Designing a minibinder against an Erythrobacteraceae acyl-CoA thioesterase

The target is an acyl-CoA thioesterase from Erythrobacteraceae.

Target sequence: MTGFTYSFRVRYSEVDAQAVVFNSRYLEYADVLVSAFFRDRGIGAASENDIEFHVARAEVNYRRPFGVDDMIVGCLKIARFGNSSMVVRIELRHQDDPADAAPRTEIELTSVHIDRPGGSPQRIPDEVRAKLCGKMVMDAEGTPA

Starting binder sequence: RNLLRGVRIESVRLSREGDRYRLEVRAVKKDGSTVTVTSRQSDPPRNIREVAEIIVKAAAELR

Modelled complex:
Amino acid sequence: MTGFTYSFRVRYSEVDAQAVVFNSRYLEYADVLVSAFFRDRGIGAASENDIEFHVARAEVNYRRPFGVDDMIVGCLKIARFGNSSMVVRIELRHQDDPADAAPRTEIELTSVHIDRPGGSPQRIPDEVRAKLCGKMVMDAEGTPA
Amino acid sequence: RNLLRGVRIESVRLSREGDRYRLEVRAVKKDGSTVTVTSRQSDPPRNIREVAEIIVKAAAELR
């Protein structure tokens, strides 16, 4: 998967008694990747683009676990935009996994842009779509090709 | 690597359903058979952290 990459090490406090990462920690890893991605693209808490997303759907597939001191390579891609929604896909791999191996964890998040005062779904502005896609080619709907 | 619990969670799916949300958890038992548990919850999650909290609760209930 091509897209935004971010690497981090599993910490001792993140594993259970069998030295595998707790299932809930994988969504924390997803949150780290999304936050880092938005920051990289100039969107978020320190951004002039005062935009808010709420999670409408989440799907997590746990294929192979991670353990203590594993180096996780996270890849994040915007799969598509709707009018007010954005679908983000995240793949987590071990640093040493073969290049053709399936990702160990697959996460898909659907988020909806909410009007800050009222909480109503609103169209994701073209400027925000452009910032999030960066140098990626977009189709007529502003979705990465 | 296997967990010590009687089940191993393979996937979690959470989606908004009106003013509630649907949670589906698919897991594999020790005998190799699969089980899918579906529940509805009040108070849909707002962010990724709240989704993680819902998964922790669901995993505890599967034991």

All structures and changes in binding described here are computational predictions, and none has been confirmed by measurement.

Design 1. The edit R1K swaps one positively charged side chain for another at the binder's N-terminus, a loop position with no steady contact with the target. Predicted affinity is essentially unchanged, and the starting binder remains the parent sequence. K1 finds no lasting partner either, so the target probably has little opportunity to distinguish the two residues.

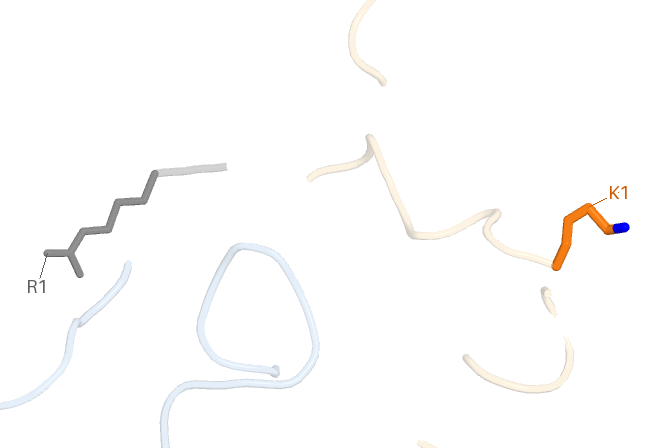
The R1K site, with the old binder laid onto the new pose and no target residue near enough to draw; close-ups show the old side chain in gray, the new one in orange and target residues in blue. The close-ups each come from a single predicted structure, whose polar contacts are dashed; the text follows the consensus of the predictions, so the two can differ.

Design 2. L3Q/I9N makes two hydrophobic binder residues polar. L3, in the N-terminal loop, only grazes target D16, Q18 and V20, while I9, in the first strand, rests against target Y62. Predicted binding is about the same, and neither edit is kept. Q3 has no steady contact, and N9 hydrogen-bonds to target E59 and N61. The binder also slides: V7 now lies against target Y62, and the backbone hydrogen bonds to target Y62 and V60 pass from E10 and V12 to R8 and E10. Backbone groups are much alike along a strand, which may be why one pairing can replace another at little cost.

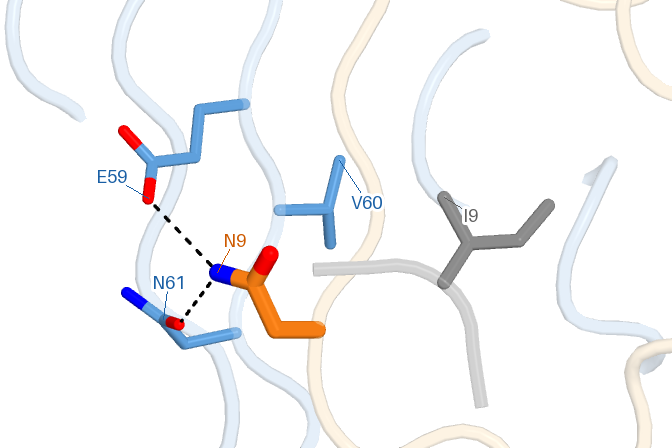
I9N beside target E59, V60 and N61, with the old binder laid onto the new pose.

Design 3. R1S/I9W/I48L edits three regions of the binder. R1 has no steady partner, I9 touches target Y62, and I48, in the helix, sits against target L27, D31, V34 and L109. The combination is predicted to bind more tightly and becomes the parent sequence. S1 forms a backbone hydrogen bond with target D16 and touches F22, while W9 reaches target N23 as well as Y62. L48 trades target V34 for A30 and V55, and binder A52 and I55 settle against target S24. Leucine may fit this largely hydrophobic patch better, but the gain cannot be assigned to any one edit.

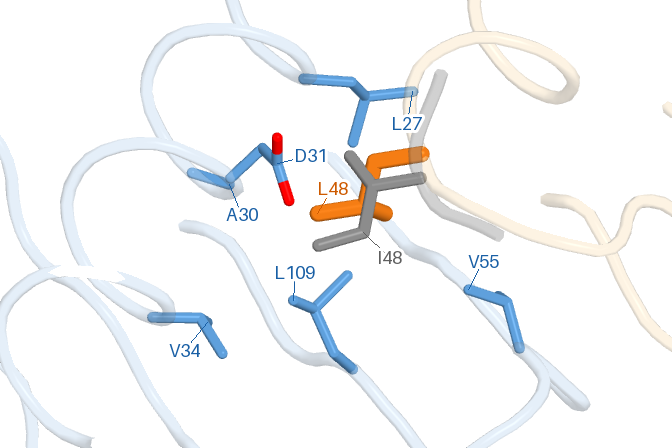
I48L among target L27, A30, D31, V34, V55 and L109.

Design 4. V12D places a negative charge in the binder's first strand, where V12 pairs its backbone with target V60 and leans its side chain on Y62. The edit is expected to hurt badly and is dropped. No reliable binding arrangement emerges, so there are no new contacts to inspect. Aspartate is a poor strand former and is costly to shield from water, so it plausibly disturbs both the pairing and the packing that valine supports.

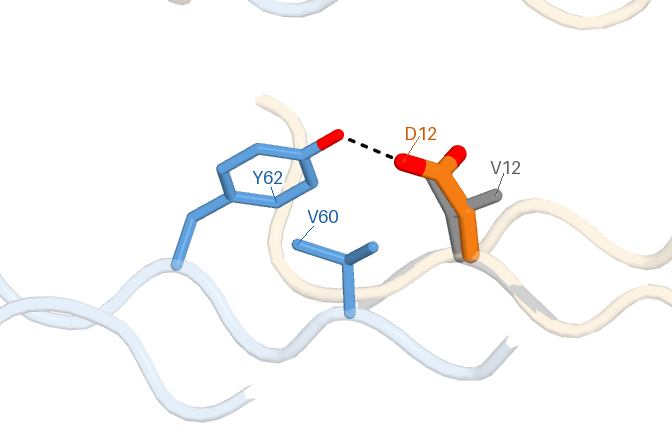
V12D with target V60 and Y62.

Design 5. W9I restores the starting residue at binder position 9, removing the large ring that lies against target N23 and Y62. Predicted affinity is lower, so W9 stays. I9 touches the same target residues, but binder I55 loses its contact with target S24. In this parent sequence, tryptophan may help seat the neighboring helix. The comparison also suggests that I9W contributed to the gain in design 3.

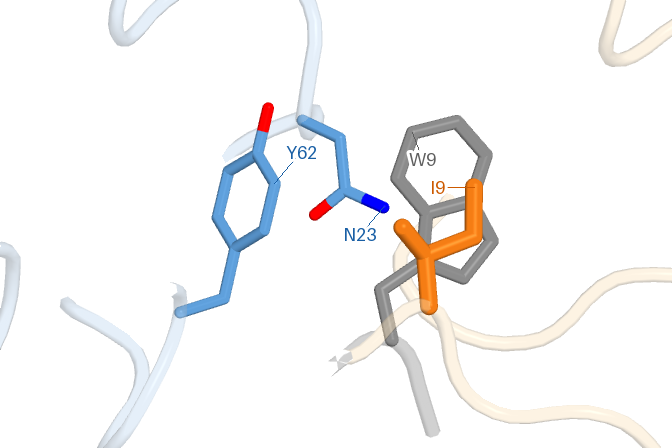
W9I next to target N23 and Y62.

Design 6. W9V/R16K alters both ends of the binder's pairing strand. W9 contacts target N23 and Y62, whereas R16 only brushes target A56. Predicted binding is weaker, and the parent sequence stands. V9 retains both partners, and K16 makes a backbone hydrogen bond with target A56. Losing tryptophan's broad surface would be consistent with design 5, although the effects of the two edits cannot be separated.

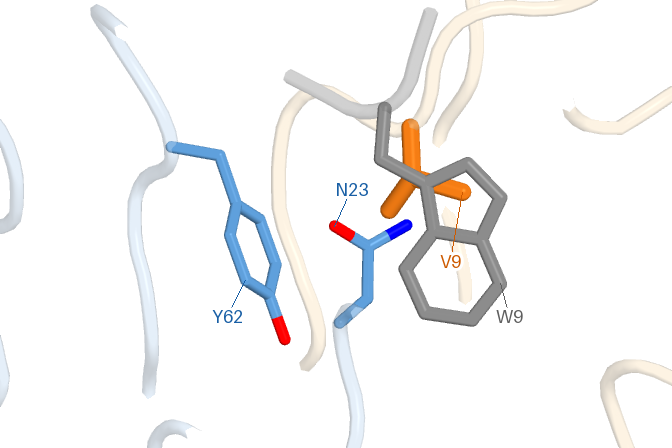
W9V next to target N23 and Y62.

Design 7. L14K/A52S adds a charge to the binder's strand and a hydroxyl to its helix. L14 pairs through its backbone with target A58, and A52 sits against target S24. The pair is computed to be strongly unfavorable and is not carried forward. The prediction settles on no dependable pose. Added polarity may be hard to accommodate where the binder meets the target, or may upset the binder's own fold, but either edit could be responsible.

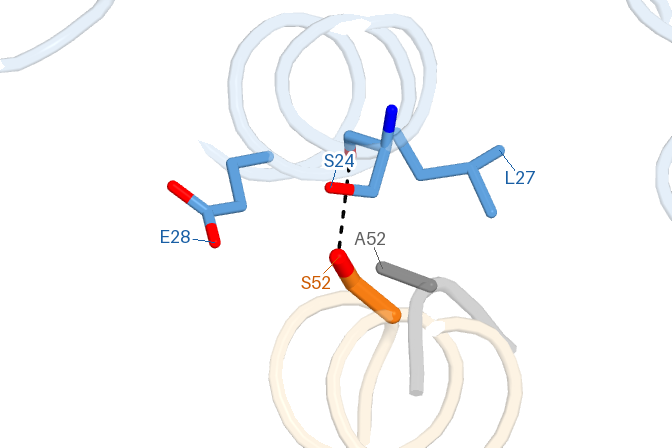
A52S near target S24, L27 and E28.

Design 8. W9Y puts a different aromatic ring at the binder position that touches target N23 and Y62. This design is predicted to bind more weakly, so tryptophan is retained. Y9 keeps both contacts, while in the helix A52 gains target L27 and I55 loses target S24. An aromatic ring alone is evidently not enough in this parent sequence. The loss at I55 echoes design 5 and hints that position 9 influences how the helix sits.

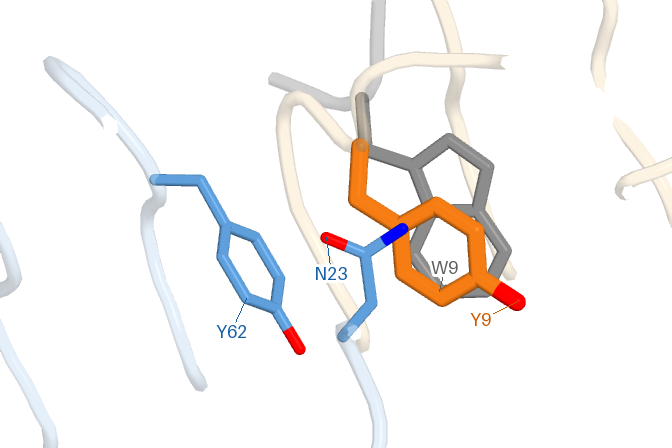
W9Y with target N23 and Y62.

Design 9. R16L replaces a charged residue with a hydrophobic one at the end of the binder's strand, where R16 makes only glancing contact with target A56. Predicted affinity holds about level, and the edit is not adopted. L16 packs against target A56 and forms a backbone hydrogen bond with it. Arginine makes the same bond in the starting design, so this position probably depends little on its side chain.

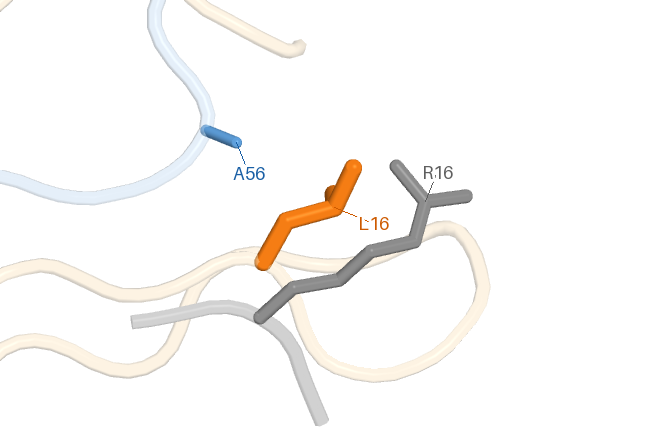
R16L beside target A56.

Design 10. L14T introduces a small, polar, beta-branched residue where binder L14 pairs with the backbone of target A58. The edit is expected to make little difference, and the parent sequence is unchanged. T14 preserves the pairing and adds a side-chain hydrogen bond to the A58 backbone, while binder A52 loses touch with target S24. Threonine suits strands, which may explain the tolerance. Position 14 can therefore accept some polarity, though an added hydrogen bond need not raise predicted affinity.

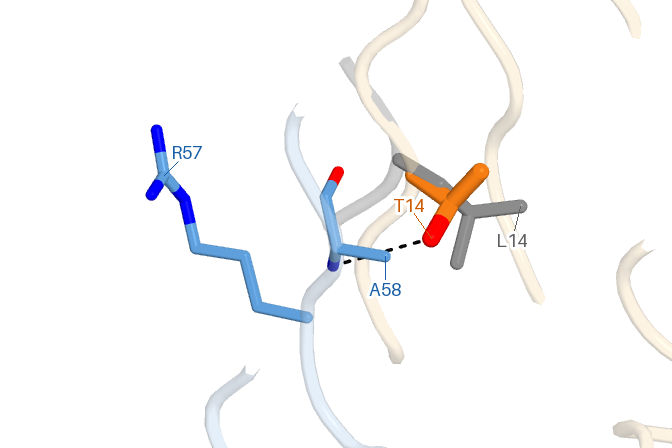
L14T alongside target R57 and A58.

Design 11. R13H/V56A shortens a side chain in the binder's strand and another in its helix. R13 lies against target E59 and forms a salt bridge with it, and V56 just skims target S24. Predicted binding is much stronger, and this becomes the parent sequence. H13 still touches E59 without the salt bridge, A56 remains marginal to S24, and binder A52 no longer packs against S24. These contacts do not explain so large a gain. A mostly neutral histidine might ease repulsion from target R57, which is close to R13 in the starting design, and alanine favors helices more than valine does. Neither edit is tested alone.

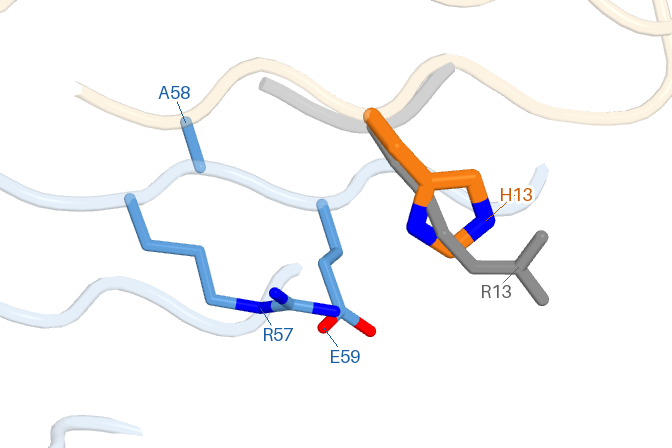
R13H with target R57, A58 and E59.

Design 12. W9H/L48F changes the binder's W9, which contacts target N23 and Y62, and its L48, which nestles among target A30, D31, V55 and L109. Together the edits are expected to hurt, and both are discarded. The binder takes a different pose, with H9 hydrogen-bonding to target E59, N61 and the V60 backbone. F48 touches target L27, D31, V55, A58 and L109 and makes a backbone hydrogen bond with D31. The polar histidine may draw the strand out of place, or the bulkier phenylalanine may displace the helix.

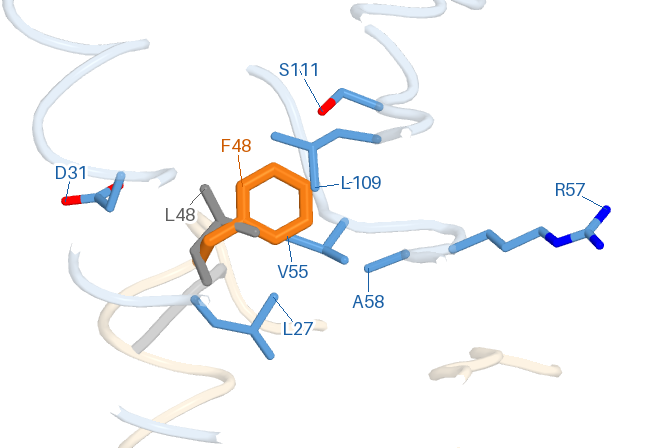
L48F among target L27, D31, V55, R57, A58, L109 and S111.

Design 13. H13K/A52H returns a positive charge to the binder's strand and enlarges a helix residue. H13 rests on target E59, and A52 lies at the fringe of target S24, L27 and E28. Predicted affinity is far lower, so the parent sequence is kept. K13 still touches E59, while H52 presses against target S24, R25 and E28 and hydrogen-bonds to E28 and the S24 backbone. Binder L48 gains target V34, but the backbone pairing of binder R46 with target V55 is lost. Histidine may wedge the helix out of position, although the charge at 13 could also contribute.

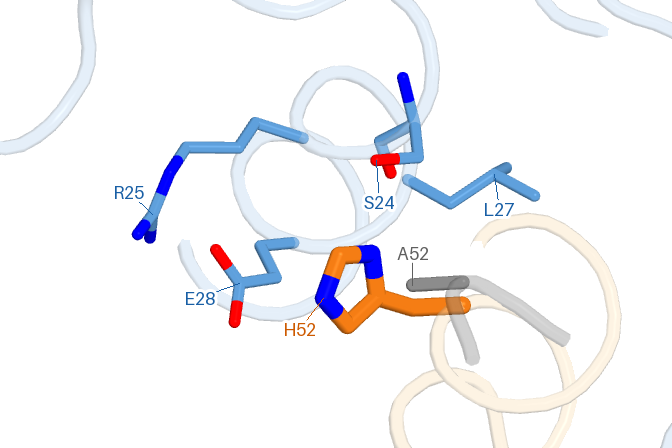
A52H against target S24, R25, L27 and E28.

Design 14. W9I is tried in the parent sequence that now carries H13 and A56, with binder W9 still lying against target N23 and Y62. The edit is computed to be favorable and is carried forward. I9 keeps both partners, binder A52 packs against target S24, and binder I55 reaches target N23. Binder H13 moves from target E59 to R57, and binder R46 loses a contact with target H54. The same edit is unfavorable in design 5, so its effect depends on R13H/V56A. Perhaps the smaller residues at 9 and 56 together let the helix settle closer to the target.

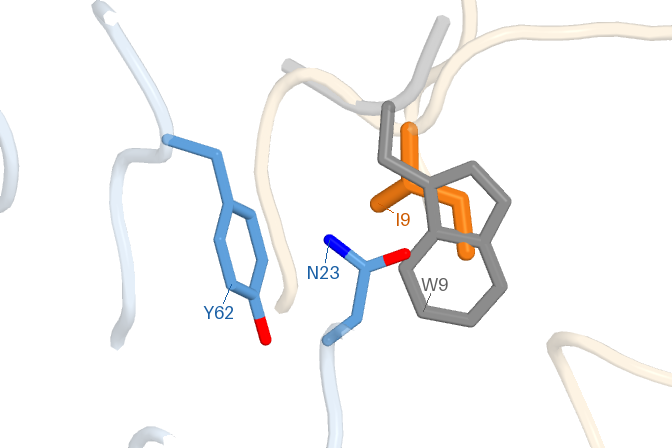
W9I beside target N23 and Y62.

Design 15. V12Y/L14Q edits the middle of the binder's strand. V12 pairs with target V60 and touches Y62, and L14 pairs with target A58. The design is predicted to bind far more weakly and is set aside. The strand slips by two residues, so that E10 pairs with target V60, Y12 with A58 and Q14 with A56. Binder I9 exchanges its packing on target N23 and Y62 for a backbone hydrogen bond to Y62, and binder P44 meets target H54. Tyrosine may be too large for valine's place, though a role for glutamine cannot be excluded.

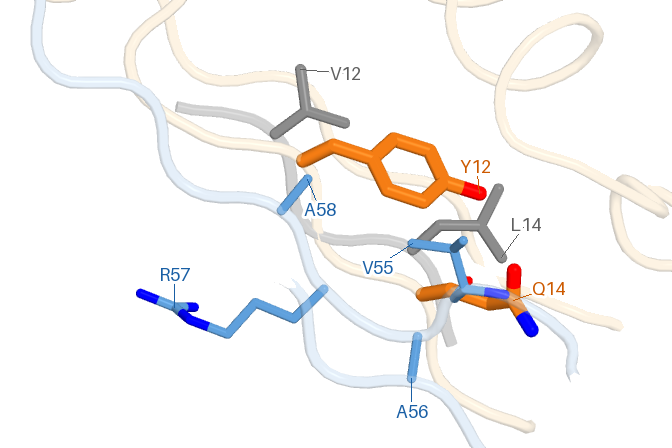
V12Y/L14Q with target V55, A56, R57 and A58, the old binder laid onto the new pose.

Design 16. L3V shortens a residue in the binder's N-terminal loop that has only slight contact with target Q18. Predicted binding is much weaker, and L3 stays. V3 has no steady target contact. Losing so faint an interaction does not account for the drop, especially as L3Q is tolerated alongside I9N in design 2.

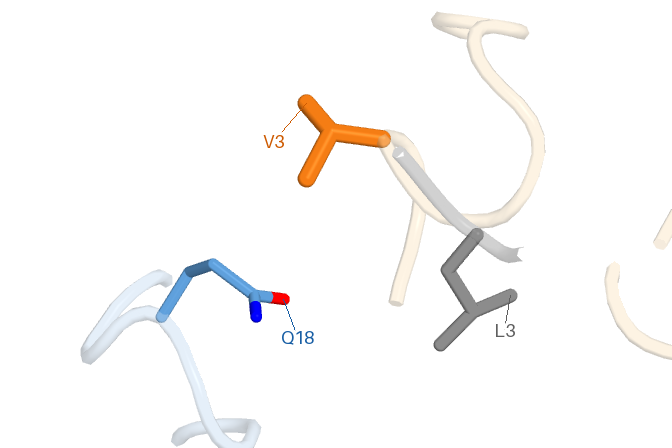
L3V near target Q18, with the old binder laid onto the new pose.

The best design overall is design 14, which differs from the start by R1S/R13H/I48L/V56A. Its predicted affinity is far higher than the starting binder's, and its interface is modelled with confidence.

Final binder sequence: SNLLRGVRIESVHLSREGDRYRLEVRAVKKDGSTVTVTSRQSDPPRNLREVAEIIAKAAAELR

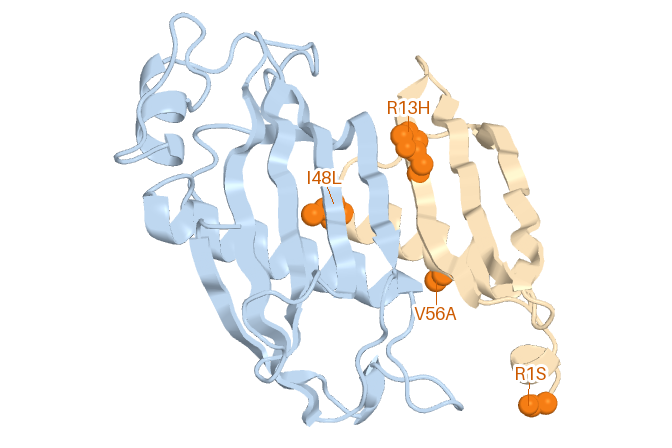
The whole final complex, with the target in pale blue, the binder in pale orange and the side chains that differ from the start as orange spheres.

The predictions favor a binder that pairs a strand along the target's exposed strand edge. Binder E10, V12, L14 and R16 form backbone hydrogen bonds with target Y62, V60, A58 and A56, and binder R46 adds a pairing with target V55. Position 12 does best with compact, hydrophobic valine, while 14 accepts leucine or threonine and 16 accepts arginine or leucine. Histidine at 13, together with alanine at 56, is favored over the arginine and valine pair despite the lost salt bridge. Position 9 suits a hydrophobic side chain against target N23 and Y62, with isoleucine preferred once H13 and A56 are present.

The predictions also favor modest hydrophobic side chains on the binder's helix: L48 against target A30, D31, V55 and L109, V51 against L27 and V55, A52 against S24, and I55 against N23, S24 and L27. In the N-terminal loop, binder L4 touches target Q18, and L3 is best retained. The clearest edits to avoid are aspartate at 12 and valine at 3. Tyrosine at 12, lysine at 13, lysine or glutamine at 14, histidine at 9, phenylalanine at 48, and serine or histidine at 52 also deserve caution, though each appears only in a combination predicted to weaken binding.